Scientist: A glutamate near the end of a helix stands out at this site, a charge beside a largely hydrophobic patch. The target is an NADH dehydrogenase from Pseudomonadota, and the binder is a nanobody, numbered sequentially rather than by an antibody scheme.

The target sequence: MPSGSPRASRAPSDQRMKMSRERDAGGPIVRGLSAAGFRLDETTVLSAALLTVSDAEAWTPPPLAELTEEALAPILEPAPEFILIGTGDTLARPPRALVDALDARGIGVEAMDSRAAAKAWGVLRSEGRQIGAALYPLGGDPQR

The starting nanobody: EVQLVESGGGLVQAGGSLRLSCVASGITVEDSFLAWYRQPPGNERDWVATILRRIISYADSVKGRFTVSRDNAKNTLYLQMNSLEPEDTATYYCWDAMNDIWGQGTLVTVSS

Folding the sequences together gives this model.
Amino acid sequence: MPSGSPRASRAPSDQRMKMSRERDAGGPIVRGLSAAGFRLDETTVLSAALLTVSDAEAWTPPPLAELTEEALAPILEPAPEFILIGTGDTLARPPRALVDALDARGIGVEAMDSRAAAKAWGVLRSEGRQIGAALYPLGGDPQR
Amino acid sequence: EVQLVESGGGLVQAGGSLRLSCVASGITVEDSFLAWYRQPPGNERDWVATILRRIISYADSVKGRFTVSRDNAKNTLYLQMNSLEPEDTATYYCWDAMNDIWGQGTLVTVSS
């Protein structure tokens, strides 16, 4: 029920445009997903990414079990309310030490698979919150 | 298959309170990305609140008056609505963002 296609002849396409959400203030969103990565616009695809409300950058992540604040530095300044960690093709747990260190700074951590994280990023960005995301690559899991 | 069923709507006087429920099946509300939207008569759906695990966000128009919560044992998402105003009159929908599934909605009418 992507309801409410108002049939006002002018309009509508669109999945999320029909659901009144606050317009975003600009900055990166993930517009598509493939094994090649996270597509940000017609020409930009990143295999792994760090996202802030204003910027996206390519990322060479360490193995998830070795993730530290240093690897996340670009998304931790200024300190976000929380970060999403997309853990690749399937949900995995970030290091407890990392989560505890960020919690001590008042920064929440929500881990999910990278596909879910990319979608959640788009929804949460339109809410105007100060957030960050670190996305591990898709397509490395031969089970998929 | 994911299903969401809203209930708890009704007629209430301005200043009053209601609690809406969204009972889920096919997903676990504790682990899900869920939202409340509302559609005022003759208007488009407006975002109300989002819950992703422990992360909760509210539209400015409802902050301080509405609260989202979960009952994981009942697999139910709630929207507690306090200090209701006539402008809150709408059909309220629960949405599962990951699966793009909507409930059928529950009508809230706030009389002045």
């Amino acid at each position: 029920m992507p309801s409410g296609s108002p049939r006002a002849s002018r309009a509508p396409s669109d999945q999320r445009m029909k659901m009144s959400r606050e317009r975003d203030a600009g900055g990166p969103i993930v517009r598509g997903l493939s094994a090649a990565g996270f597509r940000l616009d017609e020409t930009t695809v990143l295999s792994a990414a760090l996202l802030t409300v204003s910027d996206a950058e390519a990322w060479t992540p360490p193995p998830l079990a070795e993730l530290t604040e240093e690897a996340l530095a670009p998304i931790l300044e200024p300190a976000p309310e929380f970060i999403l960690i997309g853990t690749g093709d399937t949900l995995a747990r970030p290091p407890r030490a990392l989560v505890d260190a960020l919690d001590a700074r008042g920064i929440g951590v929500e881990a999910m698979d990278s596909r879910a994280a990319a979608k959640a990023w788009g929804v949460l960005r339109s809410e105007g919150r100060q957030i960050g995301a670190a996305l591990y690559p898709l397509g490395g899991d031969p089970q998929r | 298959e994911v299903q969401l069923v809203e209930s708890g709507g009704g007629l209430v006087q301005a200043g009053g309170s209601l609690r809406l429920s969204c009972v889920a099946s096919g997903i676990t509300v504790e682990d899900s990305f869920l939202a409340w939207y509302r559609q005022p008569p003759g208007n488009e759906r407006d975002w109300v609140a989002t819950i992703l695990r422990r992360i909760i966000s509210y539209a400015d128009s409802v902050k301080g008056r509405f609260t989202v919560s979960r009952d994981n044992a009942k697999n139910t998402l709630y929207l507690q609505m306090n200090s209701l105003e006539p402008e809150d009159t709408a059909t309220y929908y629960c949405w599962d963002a990951m699966n793009d599934i909507w409930g059928q909605g529950t009508l809230v009418t706030v009389s002045s």

Colleague: That is the target's Glu127, which hydrogen-bonds to the binder's Thr50 and Ser57. Every structure and every effect on binding here comes from computation, not from measurement.

Scientist: What does threonine 50 to arginine do in CDR2?

Colleague: It is predicted to be neutral. Arginine trades the hydrogen bond to the target's Glu127 for a salt bridge and also reaches its Val123, but the pose shifts and the binder's Tyr37 leaves target Met19. Gains and losses may cancel, and the starting design remains the current lead.

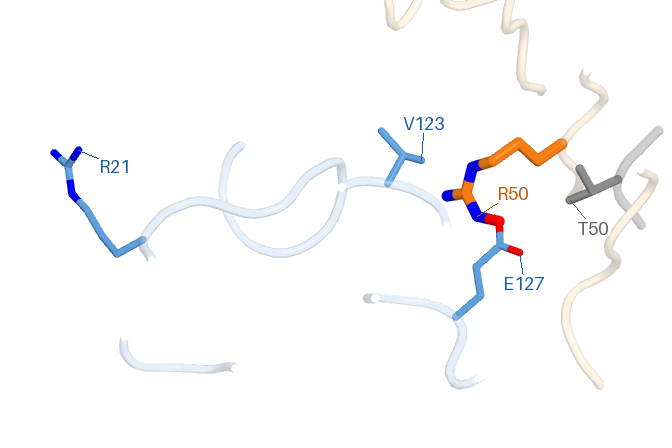
Threonine 50 to arginine, with the old side chain gray, the new one orange, and target Arg21, Val123 and Glu127 blue. Each close-up shows one of several predicted models, with close polar atoms joined by dashes; the text counts only contacts that most of the models share.

Scientist: And isoleucine 56 to threonine, in the same loop?

Colleague: That underperforms in silico and is dropped. Ile56 hydrogen-bonds to the target's Arg129 through its backbone, which threonine could also do. The variant has no reliable pose, so the contacts leave the loss unexplained.

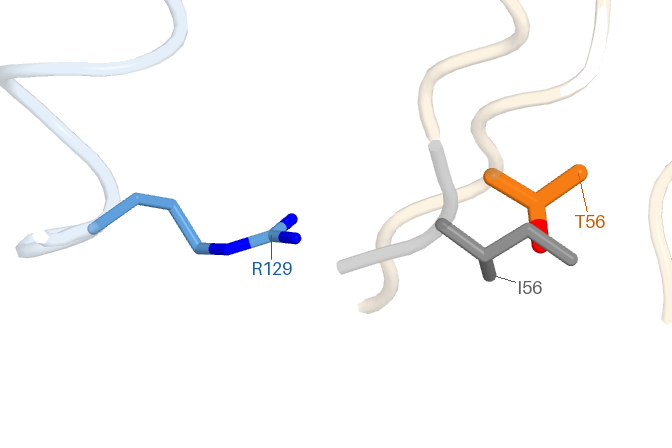
Isoleucine 56 to threonine, beside target Arg129.

Scientist: Next door, how does serine 57 to aspartate fare?

Colleague: Predicted binding is weaker, so serine stays. It hydrogen-bonds to the target's Glu127 and Arg129. The variant cannot be placed with confidence, but a negative charge so near Glu127 would plausibly be repelled.

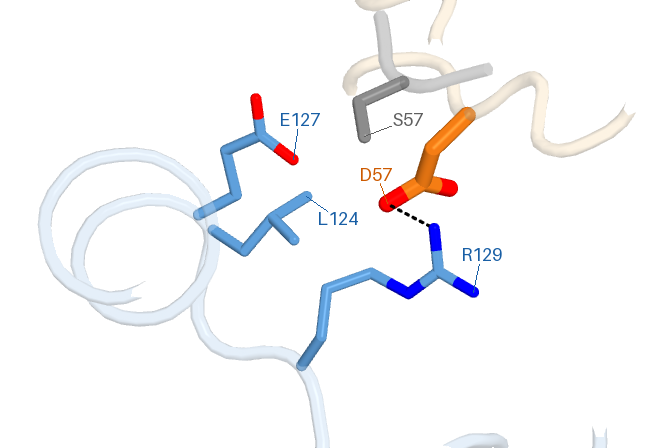
Serine 57 to aspartate, with target Leu124, Glu127 and Arg129.

Scientist: What about alanine 97 to serine, in CDR3?

Colleague: The swap is expected to hurt and is not kept. Ala97 only grazes the target's Lys119, and the serine variant's pose is uncertain, so no contact offers a clear reason.

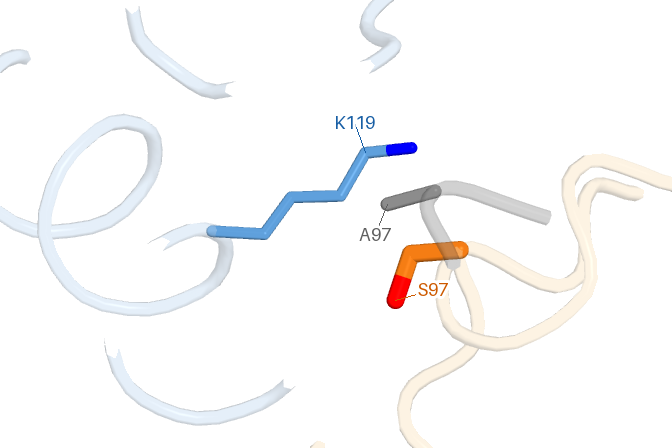
Alanine 97 to serine, near target Lys119.

Scientist: Back in CDR2, what comes of arginine 53 to glutamine?

Colleague: The two are level by the score, and Arg53 stays. Glutamine gives up the salt bridge to the target's Glu110 but still rests against it, and adds a hydrogen bond to the backbone of target Ala111. That bond may compensate for the lost charge pair.

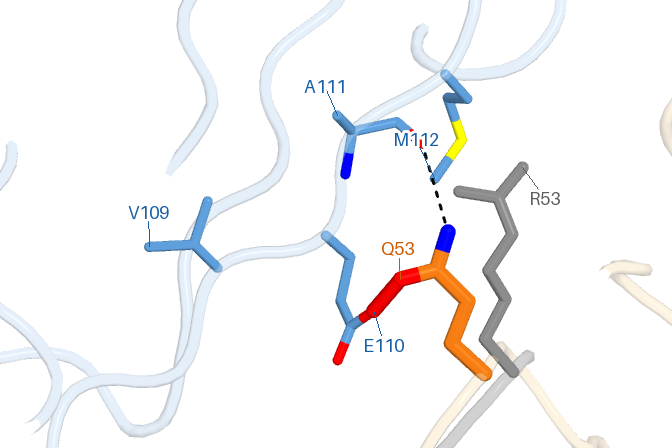
Arginine 53 to glutamine, with target Val109, Glu110, Ala111 and Met112.

Scientist: Suppose a round combines isoleucine 56 to glutamine with tryptophan 95 to isoleucine.

Colleague: The pair is inferior by the score, and neither is kept. In the current lead, Ile56 makes its backbone bond to target Arg129, while Trp95 in CDR3 lies against target Met19 and Val123. No dependable pose emerges for the variant. Losing the broad ring could leave hydrophobic surface uncovered, but either swap could be responsible.

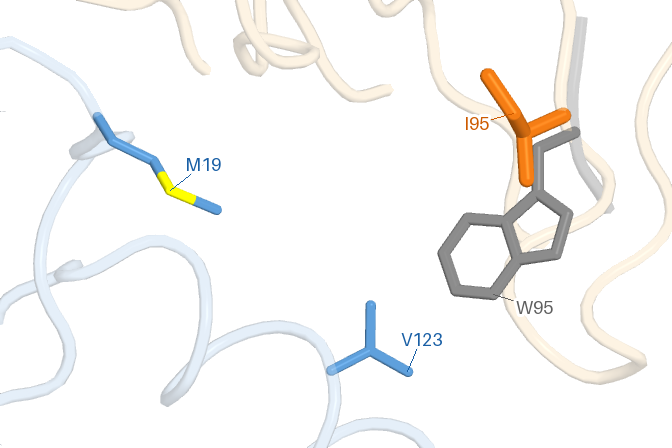
Tryptophan 95 to isoleucine, with target Met19 and Val123.

Scientist: How about methionine 98 to phenylalanine, in CDR3?

Colleague: It outperforms the starting design in silico and becomes the current lead. Met98 touches Ala116, Lys119 and Ala120 on the target helix, with a backbone hydrogen bond to Lys119. Phe98 keeps only the Ala116 contact, in a shifted pose that also separates binder Tyr37 from target Met19. A rigid ring may suit this surface better than a flexible chain, though the contacts alone don't explain the gain.

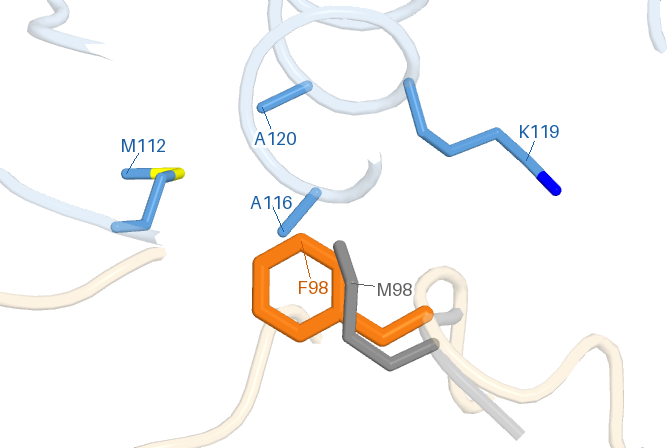
Methionine 98 to phenylalanine, with target Met112, Ala116, Lys119 and Ala120.

Scientist: In CDR1, what does phenylalanine 33 to tryptophan do?

Colleague: It is predicted to be strongly deleterious, so the current lead stands. Phe33 sits against Ala120, Val123 and Leu124 of the target helix. The variant has no trustworthy pose, and I infer that the larger ring lacks room there.

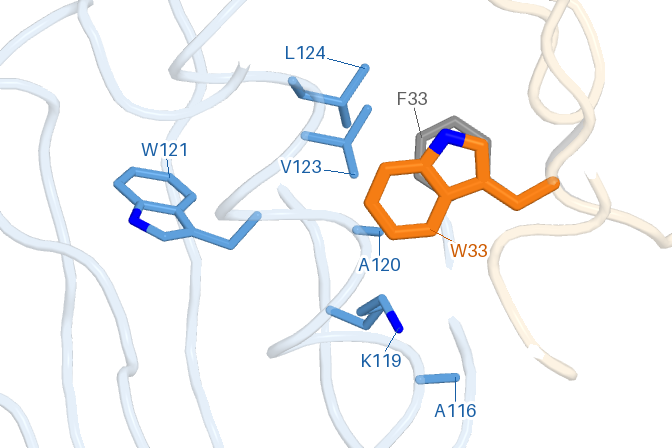
Phenylalanine 33 to tryptophan, laid onto the earlier design's pose, with target residues including Ala120, Val123 and Leu124.

Scientist: And serine 57 to glutamine?

Colleague: Predicted binding is much weaker, and the swap is discarded. Ser57 still hydrogen-bonds to the target's Glu127 and Arg129, whereas the variant's placement is unresolved. Since both aspartate and uncharged glutamine do worse, serine's small size may matter more than charge alone.

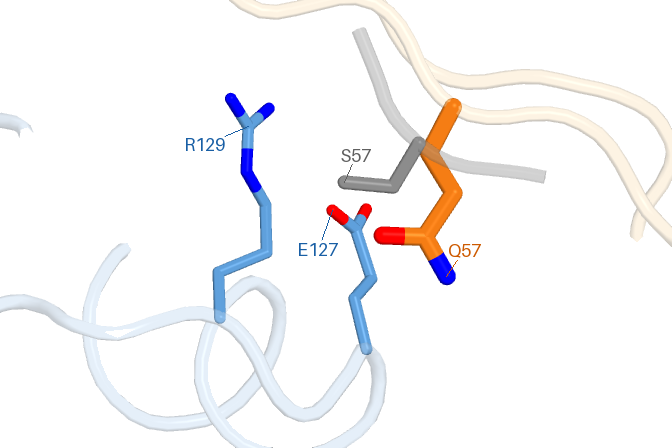
Serine 57 to glutamine, with target Glu127 and Arg129.

Scientist: What happens with asparagine 99 to aspartate, in CDR3?

Colleague: Predicted binding is about the same, so Asn99 remains. The pose moves, but neither residue makes lasting contact with the target, which probably explains why the added charge matters little.

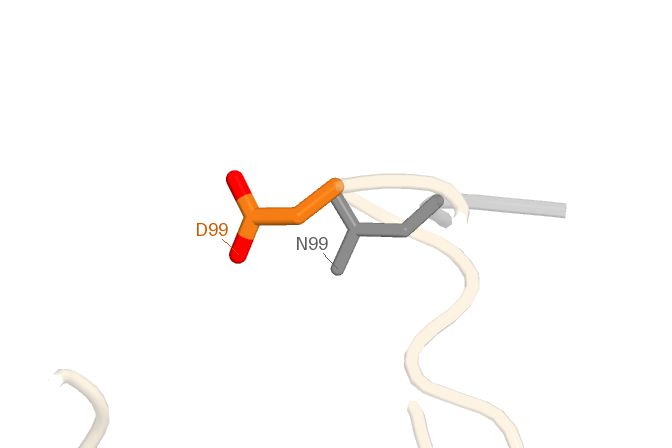
Asparagine 99 to aspartate, with no target residue close enough to draw.

Scientist: How does phenylalanine 98 to arginine compare?

Colleague: It is far inferior by the score and is set aside. Phe98 leans on the target's Ala116, while arginine yields no convincing pose. A positive charge may be unwelcome on a nonpolar surface close to target Lys119.

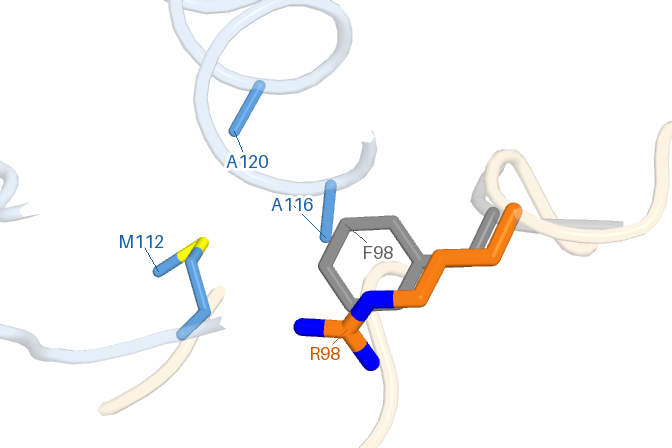
Phenylalanine 98 to arginine, laid onto the earlier design's pose, with target Met112, Ala116 and Ala120.

Scientist: And phenylalanine 98 to isoleucine?

Colleague: That is also expected to hurt badly, so Phe98 stays. With no reliable pose, it is unclear whether the contact with target Ala116 survives. Hydrophobicity alone seems insufficient: isoleucine branches close to the backbone and may lack the reach of phenylalanine or methionine.

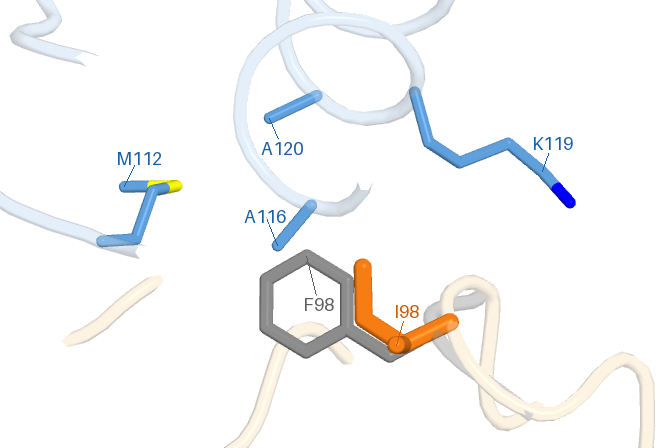
Phenylalanine 98 to isoleucine, laid onto the earlier design's pose, with target Met112, Ala116, Lys119 and Ala120.

Scientist: What about leucine 52 to isoleucine, in CDR2?

Colleague: It underperforms by a wide margin in silico, and leucine is retained. Leu52 nestles against Met112 on a target strand, but the variant cannot be positioned confidently. The side chains are isomers, which suggests that this spot depends on where the chain branches.

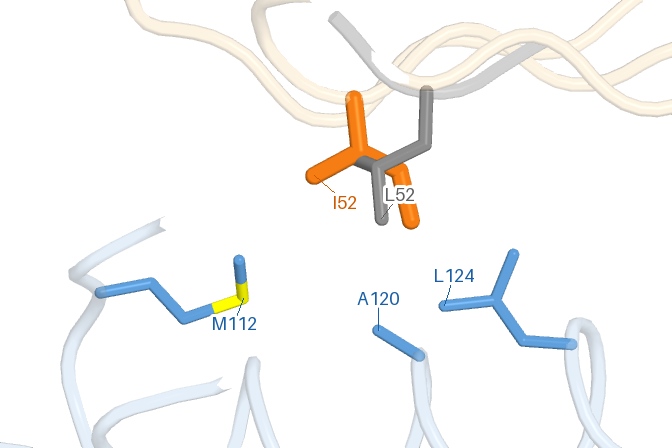
Leucine 52 to isoleucine, with target Met112, Ala120 and Leu124.

Scientist: How does a round with isoleucine 55 to phenylalanine and isoleucine 56 to aspartate turn out?

Colleague: Together they are predicted to be deleterious, and both are dropped. Ile55 in CDR2 touches the target's Phe82, Glu110 and Leu124. As the pose shifts, phenylalanine keeps Phe82 and Leu124 but exchanges Glu110 for Arg129. The binder's Asp56 loses the backbone bond to Arg129 and hardly meets it, despite their opposite charges. That loss may contribute, but the swaps can't be separated.

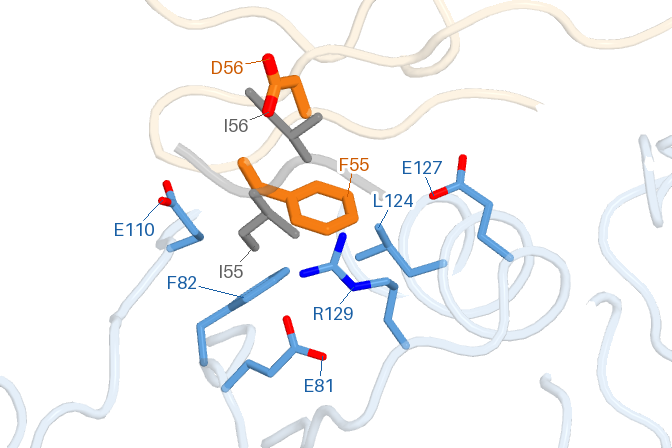
Isoleucine 55 to phenylalanine and isoleucine 56 to aspartate, with target residues including Phe82, Glu110, Leu124 and Arg129.

Scientist: And a round with phenylalanine 33 to isoleucine and isoleucine 55 to arginine?

Colleague: Predicted binding is stronger, and both swaps join Phe98 in the current lead. Ile33 keeps target Ala120 but lets go of Val123 and Leu124. Arg55 also loses Leu124, yet still lies along target Phe82 and Glu110 and forms a salt bridge with the latter. In the shifted pose, binder Arg54 loses its own bridge to Glu110, and binder Ser57 settles against target Arg129. Arginine's long stem and charged tip plausibly suit a ring beside an acid, though neither swap can take the credit alone.

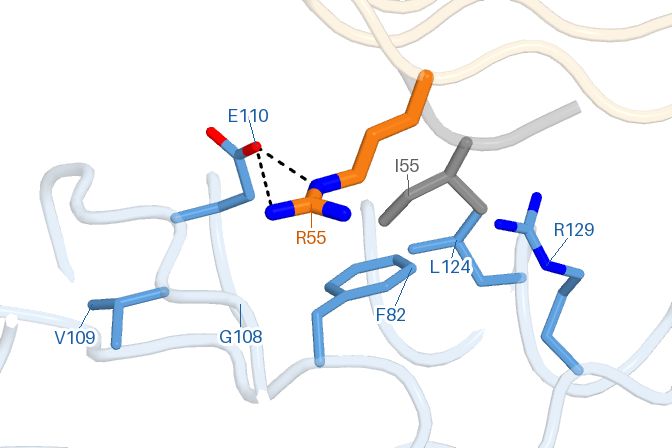
Isoleucine 55 to arginine, with target residues including Phe82, Glu110, Leu124 and Arg129.

Scientist: What of arginine 53 to methionine together with isoleucine 56 to glutamine?

Colleague: That combination is expected to hurt greatly, so the current lead is unchanged. Arg53 has a salt bridge to the target's Glu110 and a hydrogen bond to its Ala111 backbone, while Ile56 now just brushes target Arg129. The variant's pose is uncertain. Methionine's side chain can replace neither polar bond, but Gln56 also appears in an earlier losing pair, so the cause stays open.

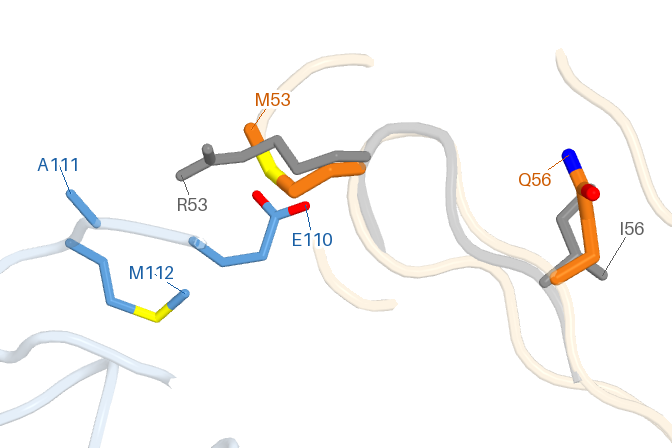
Arginine 53 to methionine and isoleucine 56 to glutamine, laid onto the earlier design's pose, with target Glu110, Ala111 and Met112.

Scientist: What does isoleucine 33 to leucine do?

Colleague: It is far superior by the score and becomes the current lead. Where Ile33 touches only the target's Ala120, Leu33 reaches Val123 as well. The pose adjusts, and binder Phe98 gains target Met112 while ceasing to press against Lys119. Branching farther from the backbone may let leucine fit the helix without tryptophan's bulk.

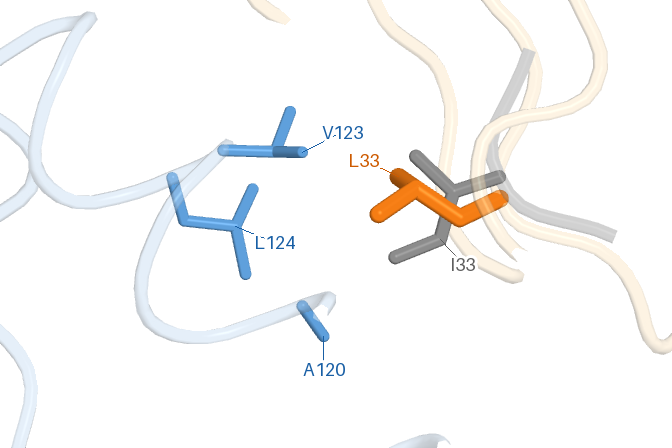
Isoleucine 33 to leucine, with target Ala120, Val123 and Leu124.

Scientist: Which design is best overall?

Colleague: That one, carrying phenylalanine 33 to leucine, isoleucine 55 to arginine and methionine 98 to phenylalanine. Its predicted binding is far stronger than the starting design's, and its interface is modelled with confidence.

Its sequence: EVQLVESGGGLVQAGGSLRLSCVASGITVEDSLLAWYRQPPGNERDWVATILRRRISYADSVKGRFTVSRDNAKNTLYLQMNSLEPEDTATYYCWDAFNDIWGQGTLVTVSS

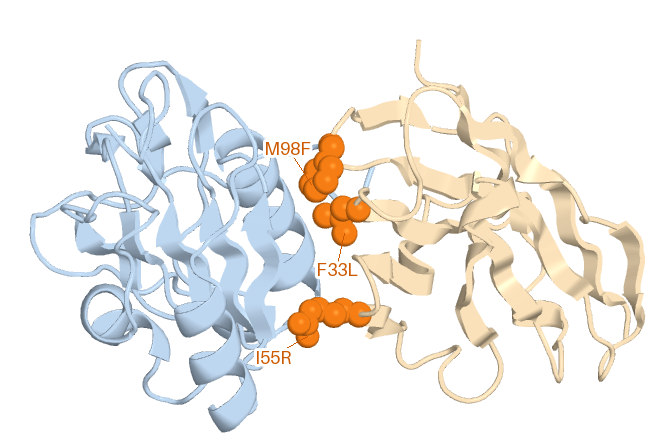
The whole final complex, with the target pale blue, the binder pale orange, and side chains that differ from the start as orange spheres.

Scientist: So what does this target want from a binder?

Colleague: The predictions favor closely fitted hydrophobic side chains over the helix and neighboring strand. The binder's Leu33 covers target Ala120 and Val123, its Trp95 meets Val123, and its Leu52 meets Met112. Its aromatic Phe98 spans target Met112 and Ala116, with a backbone hydrogen bond to Lys119.

Around that patch, they favor polar partners for the target's glutamates. Binder Trp47, Thr50 and a small Ser57 hydrogen-bond to Glu127. Binder Arg55 pairs with Glu110 while lying against target Phe82, and position 53 also meets Glu110, with arginine or glutamine scoring alike where compared.

They disfavor tryptophan at 33, isoleucine in place of leucine at 33 or 52, arginine or isoleucine at 98, aspartate or glutamine at 57, and serine at 97. Every variant that replaces Ile56 also underperforms in silico, although only threonine is tried alone. On this surface, the predictions reward shape as well as chemistry, down to the position of a single methyl group.